User: Here is a 64-residue minibinder and its target, a DUF4265 domain-containing protein from Burkholderiaceae.

Target: MVAVKHDDLSMAFDFVSCAAPMEHNAYVSLDTGKVYWTSDYNDTFDEEVPDDLETSDRYLAIPHKNELGLGRSLALQFVAQELPECRDQVEEFFRRQGAYARLKDLLERKGILELWYSFEADSAERALRQWCAESGLEILES

Starting binder: LEELYREVKELRDEVIAITKRHLPENSMDDMQGEAYETAMALFRLARAVSRLLTAVEEEIARRQ

Computed backbone of the complex, before any changes:
């Protein structure tokens, strides 16, 4: 079982999840616990990036938030709990691009945007820790 | 030293939270280049800060 620092993992997850799926990637070495970041836009985040990140079974890809149910389904879960009268409106947002911008505008007008940010952050933390447990990663709390 | 560590860590965490909340949610075609490059610079900064915080953690432990 390899150990990974919590903050390294959390930052990499945020990096992967802030772009569309597959546009940003990050990998954990199962031998060292080191985290590597890659981007389709050729940004350089690490000086020595292994050639075989995508093909070797010695690296584990950090999932996008959508793979962990933290996208549309999480937003609809929140709305069902806190703003059920707007459920159809929010479902419509997700039929087009820009759904989260429209969602955030709505939640701000309803005075619950900060509640959404807390809900999203707590949900992401739980999901990421569950993914680590399922993947055999030990989290170092530093 | 421990107080400085906490302050720096909290600032780094706030910067990341703000950055990801204000990034466009779509592909590069929807992003303004300057906003995207600024966000990427902030992620690079946050990683560098995390490396420094690791060194500070080690120094704090050594003094304990």
């Amino acid at each position: 079982m390899v150990a990974v620092k919590h903050d390294d993992l959390s930052m990499a997850f945020d990096f992967v999840s802030c772009a569309a799926p597959m546009e940003h990637n990050a990998y954990v070495s199962l031998d060292t616990g080191k985290v590597y970041w890659t981007s389709d836009y050729n940004d350089t985040f690490d000086e020595e990036v292994p050639d075989d990140l995508e093909t070797s079974d010695r690296y584990l890809a950090i999932p996008h938030k959508n793979e962990l149910g933290l996208g549309r389904s999480l937003a609809l879960q929140f709305v069902a709990q806190e703003l059920p009268e707007c459920r159809d409106q929010v479902e419509e947002f997700f039929r087009r691009q820009g759904a989260y911008a429209r969602l955030k505008d709505l939640l701000e007008r309803k005075g619950i945007l900060e509640l959404w940010y807390s809900f999203e952050a707590d949900s992401a933390e739980r999901a990421l820790r569950q993914w680590c447990a399922e993947s055999g990663l030990e989290i170092l709390e530093s | 030293l421990e107080e400085l560590y906490r302050e720096v860590k909290e600032l780094r965490d706030e910067v990341i939270a703000i950055t990801k909340r204000h990034l466009p949610e779509n592909s590069m075609d929807d992003m303004q280049g300057e906003a995207y490059e600024t966000a990427m610079a902030l992620f690079r900064l946050a990683r560098a800060v995390s490396r420094l915080l690791t060194a500070v953690e080690e120094e704090i432990a050594r003094r304990q």

How does it sit?

Advisor: Two helices joined by a loop lie against the target. On the first, binder Lys9, Arg12 and Lys20 form salt bridges with target Asp7 and Asp14, while Ile16 rests against target Met11. On the second, binder Tyr36, Met40 and Phe43 cover a patch that includes target Phe15, His24 and Trp37, and Arg47 pairs with target Asp46.

Every structure and binding verdict here is a prediction from modeling, with nothing measured. Each variant is built on and compared with the reference, the best design so far, and its replacements carry forward only if it comes out ahead.

User: Binder Arg21 touches target Lys104 and Tyr117, and Arg47 meets target Val35, Trp37 and Asp46. Would p.Arg21Ser + p.Arg47Lys hurt binding?

Advisor: No, likely no real effect. Ser21 has no lasting contact, but Lys47 keeps arginine's partners, including the hydrogen bond to the backbone of target Val35, and adds Phe45. Lysine seems an adequate substitute, and Arg21 looks dispensable.

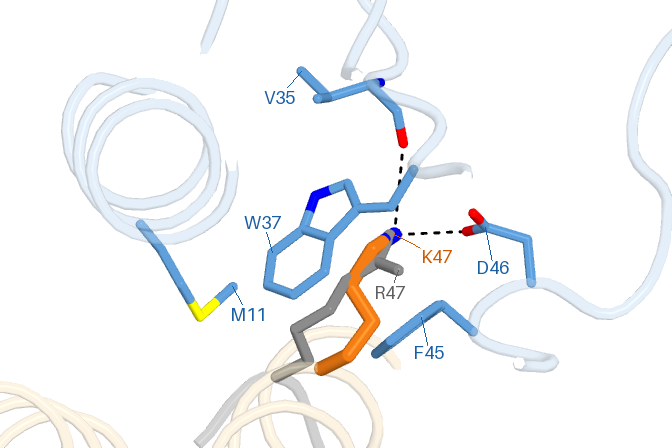
Close-up of p.Arg47Lys with target Val35, Trp37 and Asp46, showing the old side chain in gray, the new in orange and target residues in blue. The close-ups each come from a single predicted structure, whose polar contacts are dashed; a bond that most other predictions lack is treated as absent in the text.

User: Binder Lys9 pairs with target Asp7, and Leu23 leans on target Cys18. True or false: p.Lys9Thr + p.Leu23Lys would outperform the reference.

Advisor: False, the two are predicted to tie. Thr9 loses the salt bridge, and Lys23 lies against target Asp14. Binder Lys20 gains a hydrogen bond to target Ser10, so gains and losses may cancel.

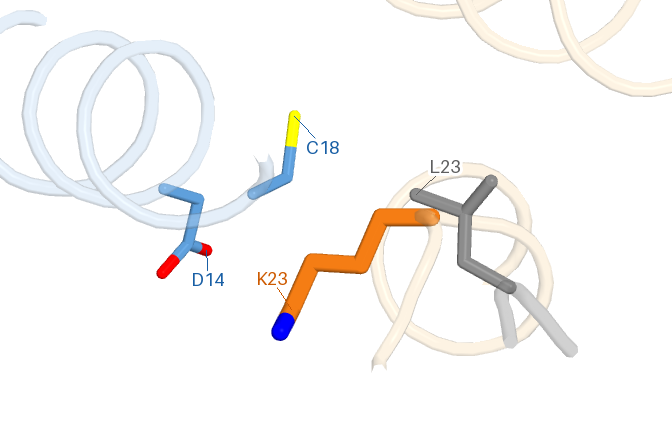
p.Leu23Lys with target Asp14 and Cys18, the old binder overlaid on the new pose.

User: Binder Ile16 touches target Met11 and Asp14. Tyr36 hydrogen-bonds to target His24 and rests against it and Tyr41. Rate p.Ile16Val + p.Tyr36Glu: helps, hurts, or neutral?

Advisor: Hurts, by prediction. Val16 only grazes target Asp14, and Glu36 only brushes target Tyr41. Both replacements give up nonpolar surface, and the His24 bond disappears, so either could be responsible.

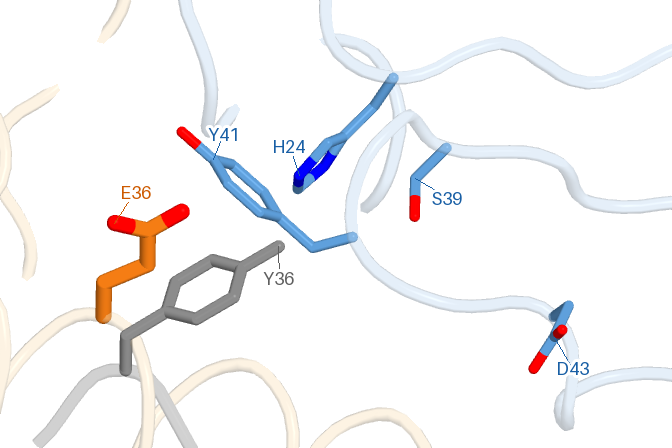
p.Tyr36Glu with target His24, Tyr41 and Asp43.

User: Would p.Tyr36Phe alone hurt, given that tyrosine's contacts with target His24 and Tyr41?

Advisor: Yes, it's predicted to hurt. Phe36 loses the hydrogen bond and hardly reaches target His24. Since only the hydroxyl is removed, that group probably holds the ring in place.

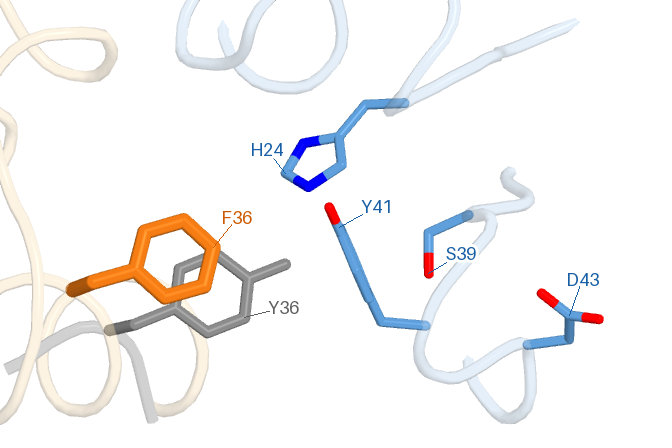
p.Tyr36Phe with target His24 and Tyr41.

User: Binder Met40 nestles against target Phe15 and His24. True or false: p.Met40Gln would beat the reference.

Advisor: False, it's expected to underperform. Gln40 hydrogen-bonds to target His24 but no longer lies against either ring. A polar amide is apparently a poor trade for methionine's hydrophobic contact here.

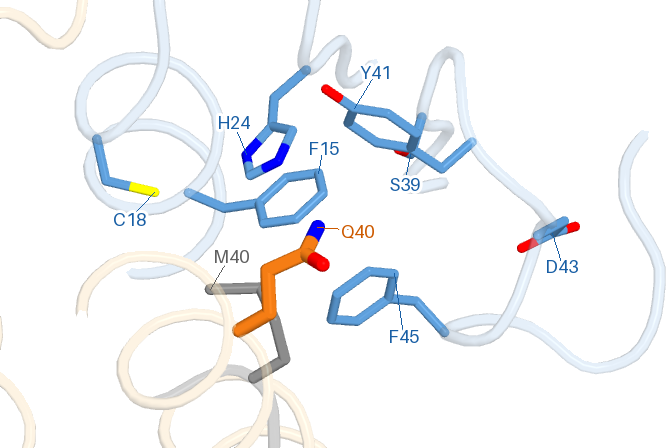
p.Met40Gln with target Phe15 and His24.

User: Binder Lys9 bridges to target Asp7, and Phe43 sits among target Asp14, Phe15, Cys18 and Trp37. How do you rate p.Lys9Arg + p.Phe43Gly?

Advisor: It's predicted to hurt badly, and the modeled placement is too uncertain to read contacts from. Arginine preserves the charge, whereas glycine removes a central ring and tends to destabilize helices. That makes p.Phe43Gly the likelier cause, though the pair doesn't isolate it.

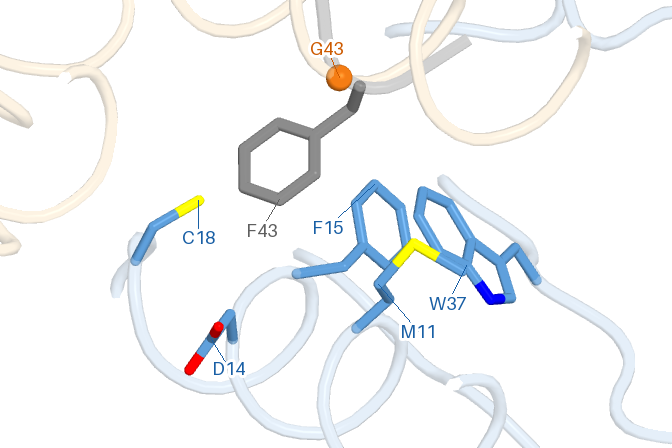
p.Phe43Gly with target Phe15, Cys18 and Trp37.

User: Binder Arg47 has its salt bridge to target Asp46 and contacts with Val35 and Trp37. Would reversing the charge with p.Arg47Glu hurt?

Advisor: No, the prediction is about unchanged, although Glu47 holds no steady contact with the target. Arginine's interactions may contribute little overall, as can happen when charged groups are equally well satisfied by water.

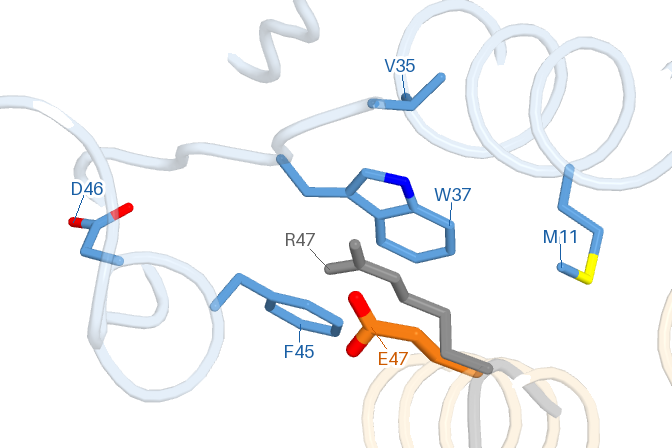
p.Arg47Glu with target Val35, Trp37 and Asp46.

User: True or false: p.Lys9Tyr, replacing the lysine that pairs with target Asp7, would outperform the reference.

Advisor: False, it's predicted to do worse. Tyr9 just skims target Asp7 and Ser142. The variant with Thr9 also loses the salt bridge yet ties, so the trouble may be a bulky ring with little to rest against.

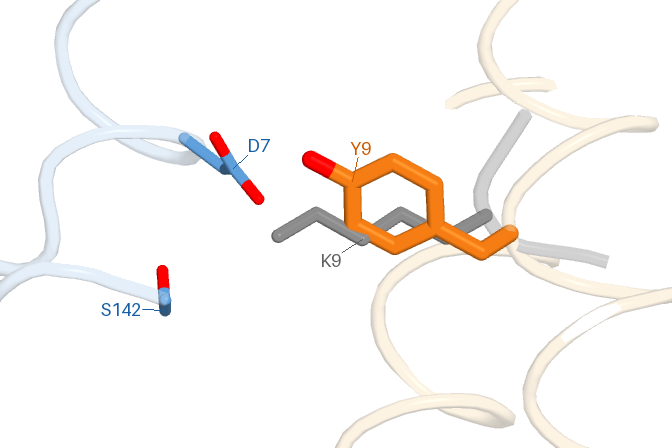
p.Lys9Tyr with target Asp7 and Ser142.

User: Rate p.Arg47Phe, which puts a ring where arginine meets target Val35, Trp37 and Asp46.

Advisor: Hurts, in the prediction. Phe47 lies against target Trp37 and Glu47, without arginine's polar bonds. Glutamate loses those too at no apparent cost, so perhaps this partly acidic spot suits flexible, polar side chains better than a rigid hydrophobic one.

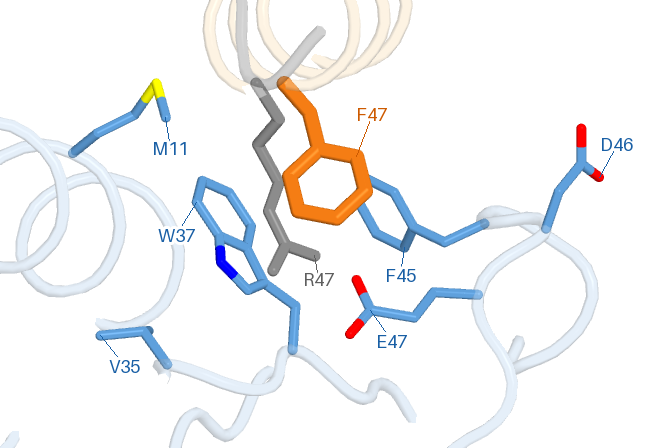
p.Arg47Phe with target Trp37, Asp46 and Glu47.

User: Binder Pro24, at the end of the first helix, only brushes target Cys18. Would p.Pro24Arg hurt?

Advisor: No, it should help a great deal, and this variant becomes the reference. Arg24 lies against target Tyr117, and its backbone hydrogen-bonds to target Lys104. The pose shifts: binder Lys9 and Arg12 lose their salt bridges to target Asp7, and Arg12 pairs with target Asp8. Removing proline may free the helix end to settle differently, while arginine supplies reach. The two effects can't be separated.

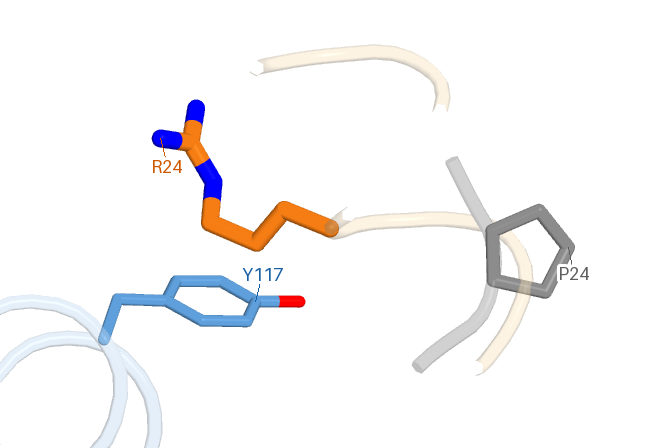
p.Pro24Arg with target Tyr117, the old binder overlaid on the new pose.

User: In this reference, binder Asp29 in the loop touches target Tyr100. True or false: p.Asp29Glu would do better.

Advisor: False, a tie is predicted. Glu29 touches the same tyrosine with the same charge, so the extra length seems to add little.

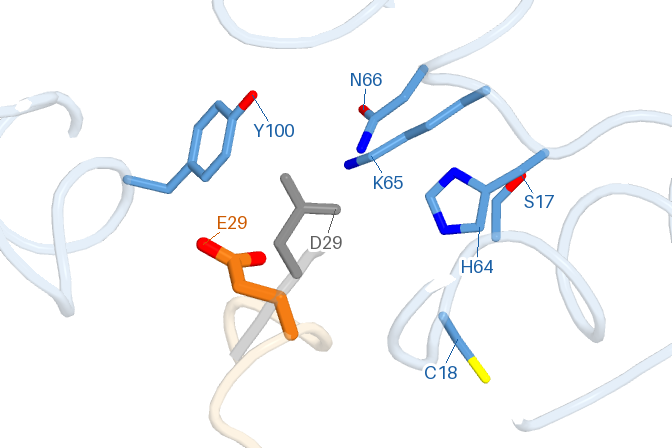
p.Asp29Glu with target Cys18, Lys65 and Tyr100.

User: Binder Arg12 hydrogen-bonds to the backbone of target Asp7 and pairs with Asp8, while binder Asp30 has no stable partner. Rate p.Arg12Gln + p.Asp30Glu.

Advisor: Helps, according to the prediction, and both replacements join the reference. Gln12 only grazes those aspartates, though binder Lys9 regains its bridge to target Asp7. Glu30 settles against target Gly98 and Tyr100 and hydrogen-bonds to the backbone of Tyr100 and Ala101. Its longer side chain plausibly brings the carboxylate within reach of those backbone amides, but neither replacement is tested alone.

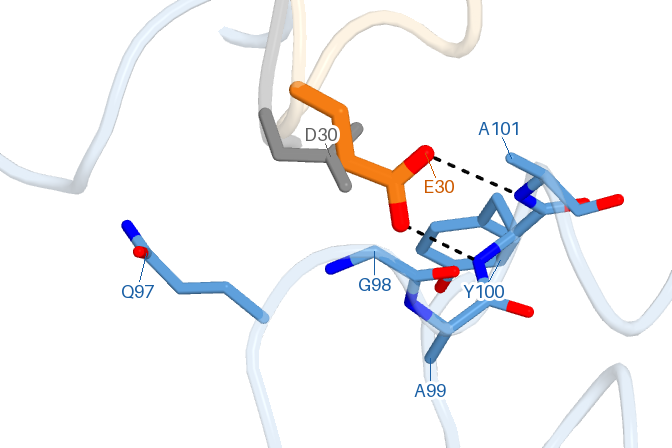
p.Asp30Glu with target Gly98, Tyr100 and Ala101.

User: Binder Ser27 now touches target Tyr100 and hydrogen-bonds to Lys104, and binder Met28 rests on target Cys18. Would p.Ser27Asn + p.Met28Ala hurt?

Advisor: No, likely little effect. Asn27 keeps serine's contacts and adds target Ala101, while Ala28 still reaches target Cys18. Methionine's length appears unnecessary there.

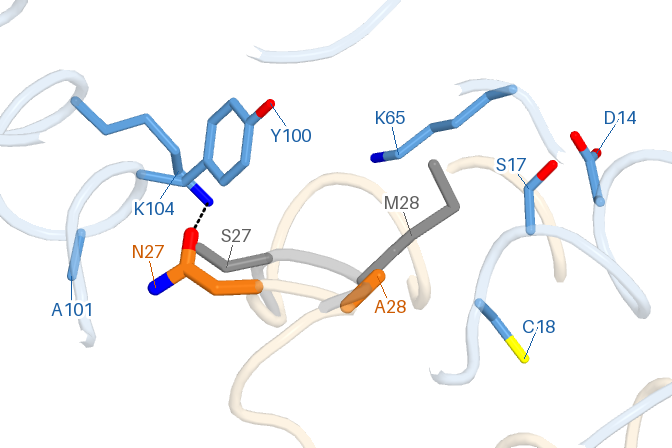
p.Ser27Asn + p.Met28Ala with target Cys18, Tyr100, Ala101 and Lys104.

User: True or false: p.Ser27Asn by itself, at that contact with target Tyr100 and Lys104, would outperform the reference.

Advisor: False, they're expected to tie. Asn27 trades target Tyr100 for Ala101 and keeps the Lys104 bond. Either small polar side chain seems able to serve.

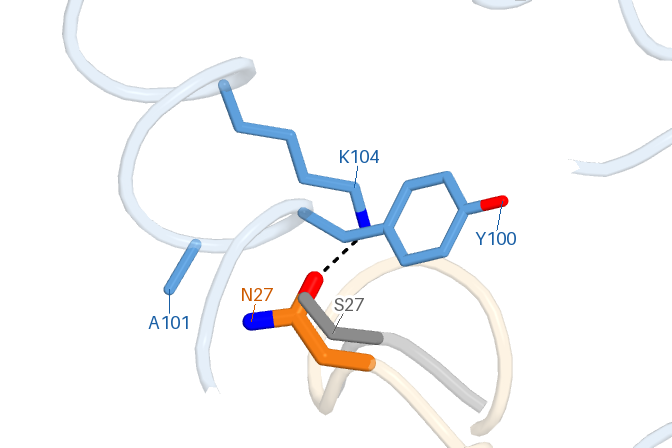
p.Ser27Asn with target Tyr100, Ala101 and Lys104.

User: Binder Asp29 lies against target Tyr100, and Arg44 against target Thr44 and Phe45. What's your rating for p.Asp29Ser + p.Arg44Lys?

Advisor: Neutral, as modeled. Ser29 makes only glancing contact with target Cys18 and Tyr100, and Lys44 retains target Phe45. Lysine's hydrocarbon stem probably stands in for arginine's, and position 29 looks tolerant.

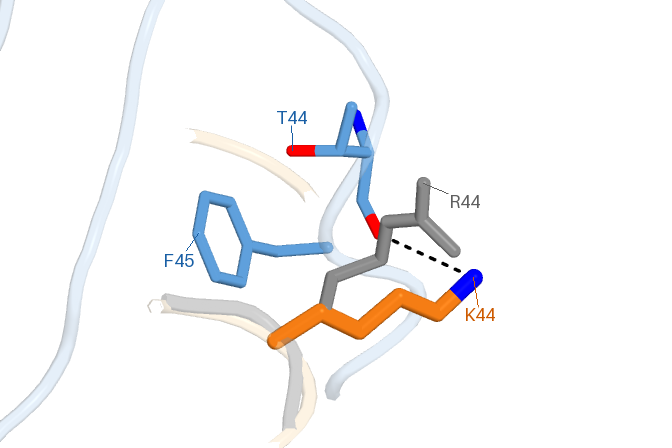
p.Arg44Lys with target Thr44 and Phe45.

User: Binder Phe43 now contacts target Asp14, Phe15, Cys18, Trp37 and Phe45, and Thr54 hydrogen-bonds to target Lys5. Would p.Phe43Gln + p.Thr54Gln hurt?

Advisor: Yes, a large loss is predicted. Gln54 keeps the Lys5 bond, but Gln43 holds only target Phe15 and Phe45, and binder Tyr36 loses its grip on target His24. As with the glycine variant, the missing ring is the main suspect in this largely hydrophobic pocket, though again another replacement accompanies it.

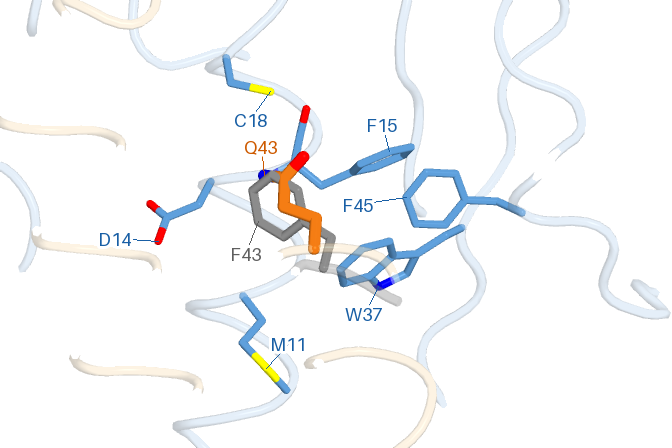
p.Phe43Gln with target Phe15, Cys18, Trp37 and Phe45.

User: Binder Gln12 skims target Asp7 and Asp8. Arg47 meets target Val35 and Trp37 and now pairs with target Glu47. True or false: p.Gln12Ser + p.Arg47Lys would beat the reference.

Advisor: False, the prediction is level. Ser12 has no persistent contact, and Lys47 keeps target Val35 and Trp37 while moving its salt bridge to Asp46. Position 12 seems to contribute little directly in this pose.

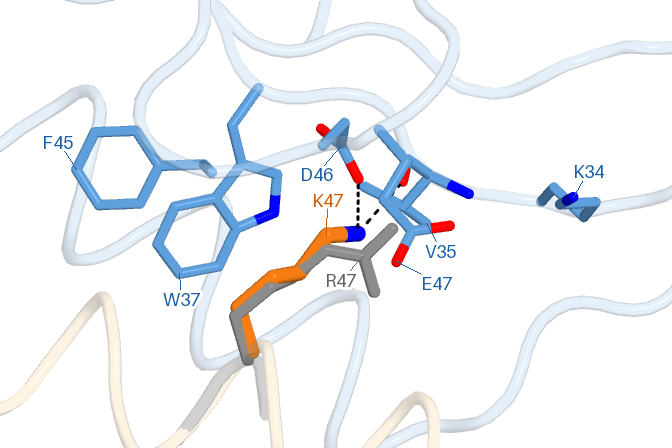
p.Arg47Lys with target Val35, Trp37, Asp46 and Glu47.

User: Binder Ile16 rests on target Asp7 and Met11, and Arg51 pairs with target Glu47. Rate p.Ile16Thr + p.Arg51Lys.

Advisor: Predicted neutral. Thr16 stays against target Met11 and hydrogen-bonds to Asp7. Lys51 pairs with target Asp46 and bonds to the backbone of Phase45's loop at Phe45 itself. These new polar contacts may offset the lost ones, which include binder Lys9's salt bridge.

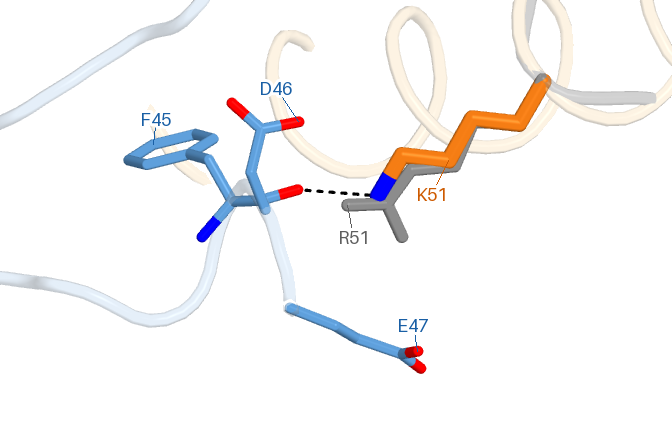
p.Arg51Lys with target Phe45, Asp46 and Glu47.

User: Binder Thr54 hydrogen-bonds to target Lys5. Would p.Thr54Ser hurt?

Advisor: No, probably no real change. Ser54 makes the same bond, which suggests threonine's methyl group adds little.

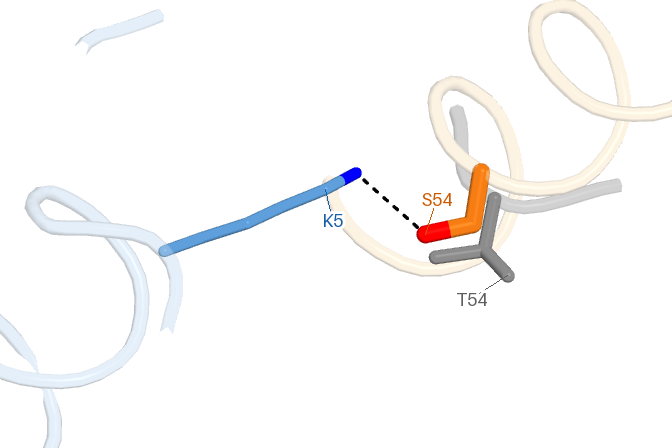
p.Thr54Ser with target Lys5.

User: Which design comes out best overall?

Advisor: The one carrying p.Arg12Gln + p.Pro24Arg + p.Asp30Glu. It is predicted to bind far better than the starting design, with a confidently modeled interface.

Final binder: LEELYREVKELQDEVIAITKRHLRENSMDEMQGEAYETAMALFRLARAVSRLLTAVEEEIARRQ

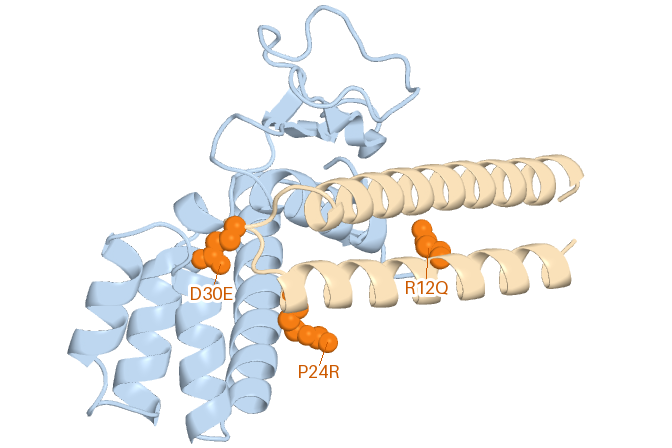
The whole final complex, with the target in pale blue, the binder in pale orange and side chains that differ from the start as orange spheres.

User: So what does this target want from a binder?

Advisor: The predictions favor a hydrophobic center on the second helix: phenylalanine at binder position 43 among target Phe15, Cys18, Trp37 and Phe45, methionine at 40, and tyrosine at 36 with its hydroxyl bonded to target His24.

They also favor reaching the target region from Gly98 to Tyr117. Arginine in place of proline at binder position 24 gives the clearest gain. Glutamate at 30, bonded to the target backbone, probably adds to it, though that evidence is shared with glutamine at 12.

The surrounding positions look more forgiving. Serine or asparagine suits binder position 27, threonine or serine suits 54, and lysine can stand in at 44, 47 and 51. Individual salt bridges often come and go with little predicted effect.

The predictions argue against removing the ring at binder position 43, making 40 polar, dropping the hydroxyl at 36, or putting aromatic rings at 9 and 47, where the target presents acidic residues.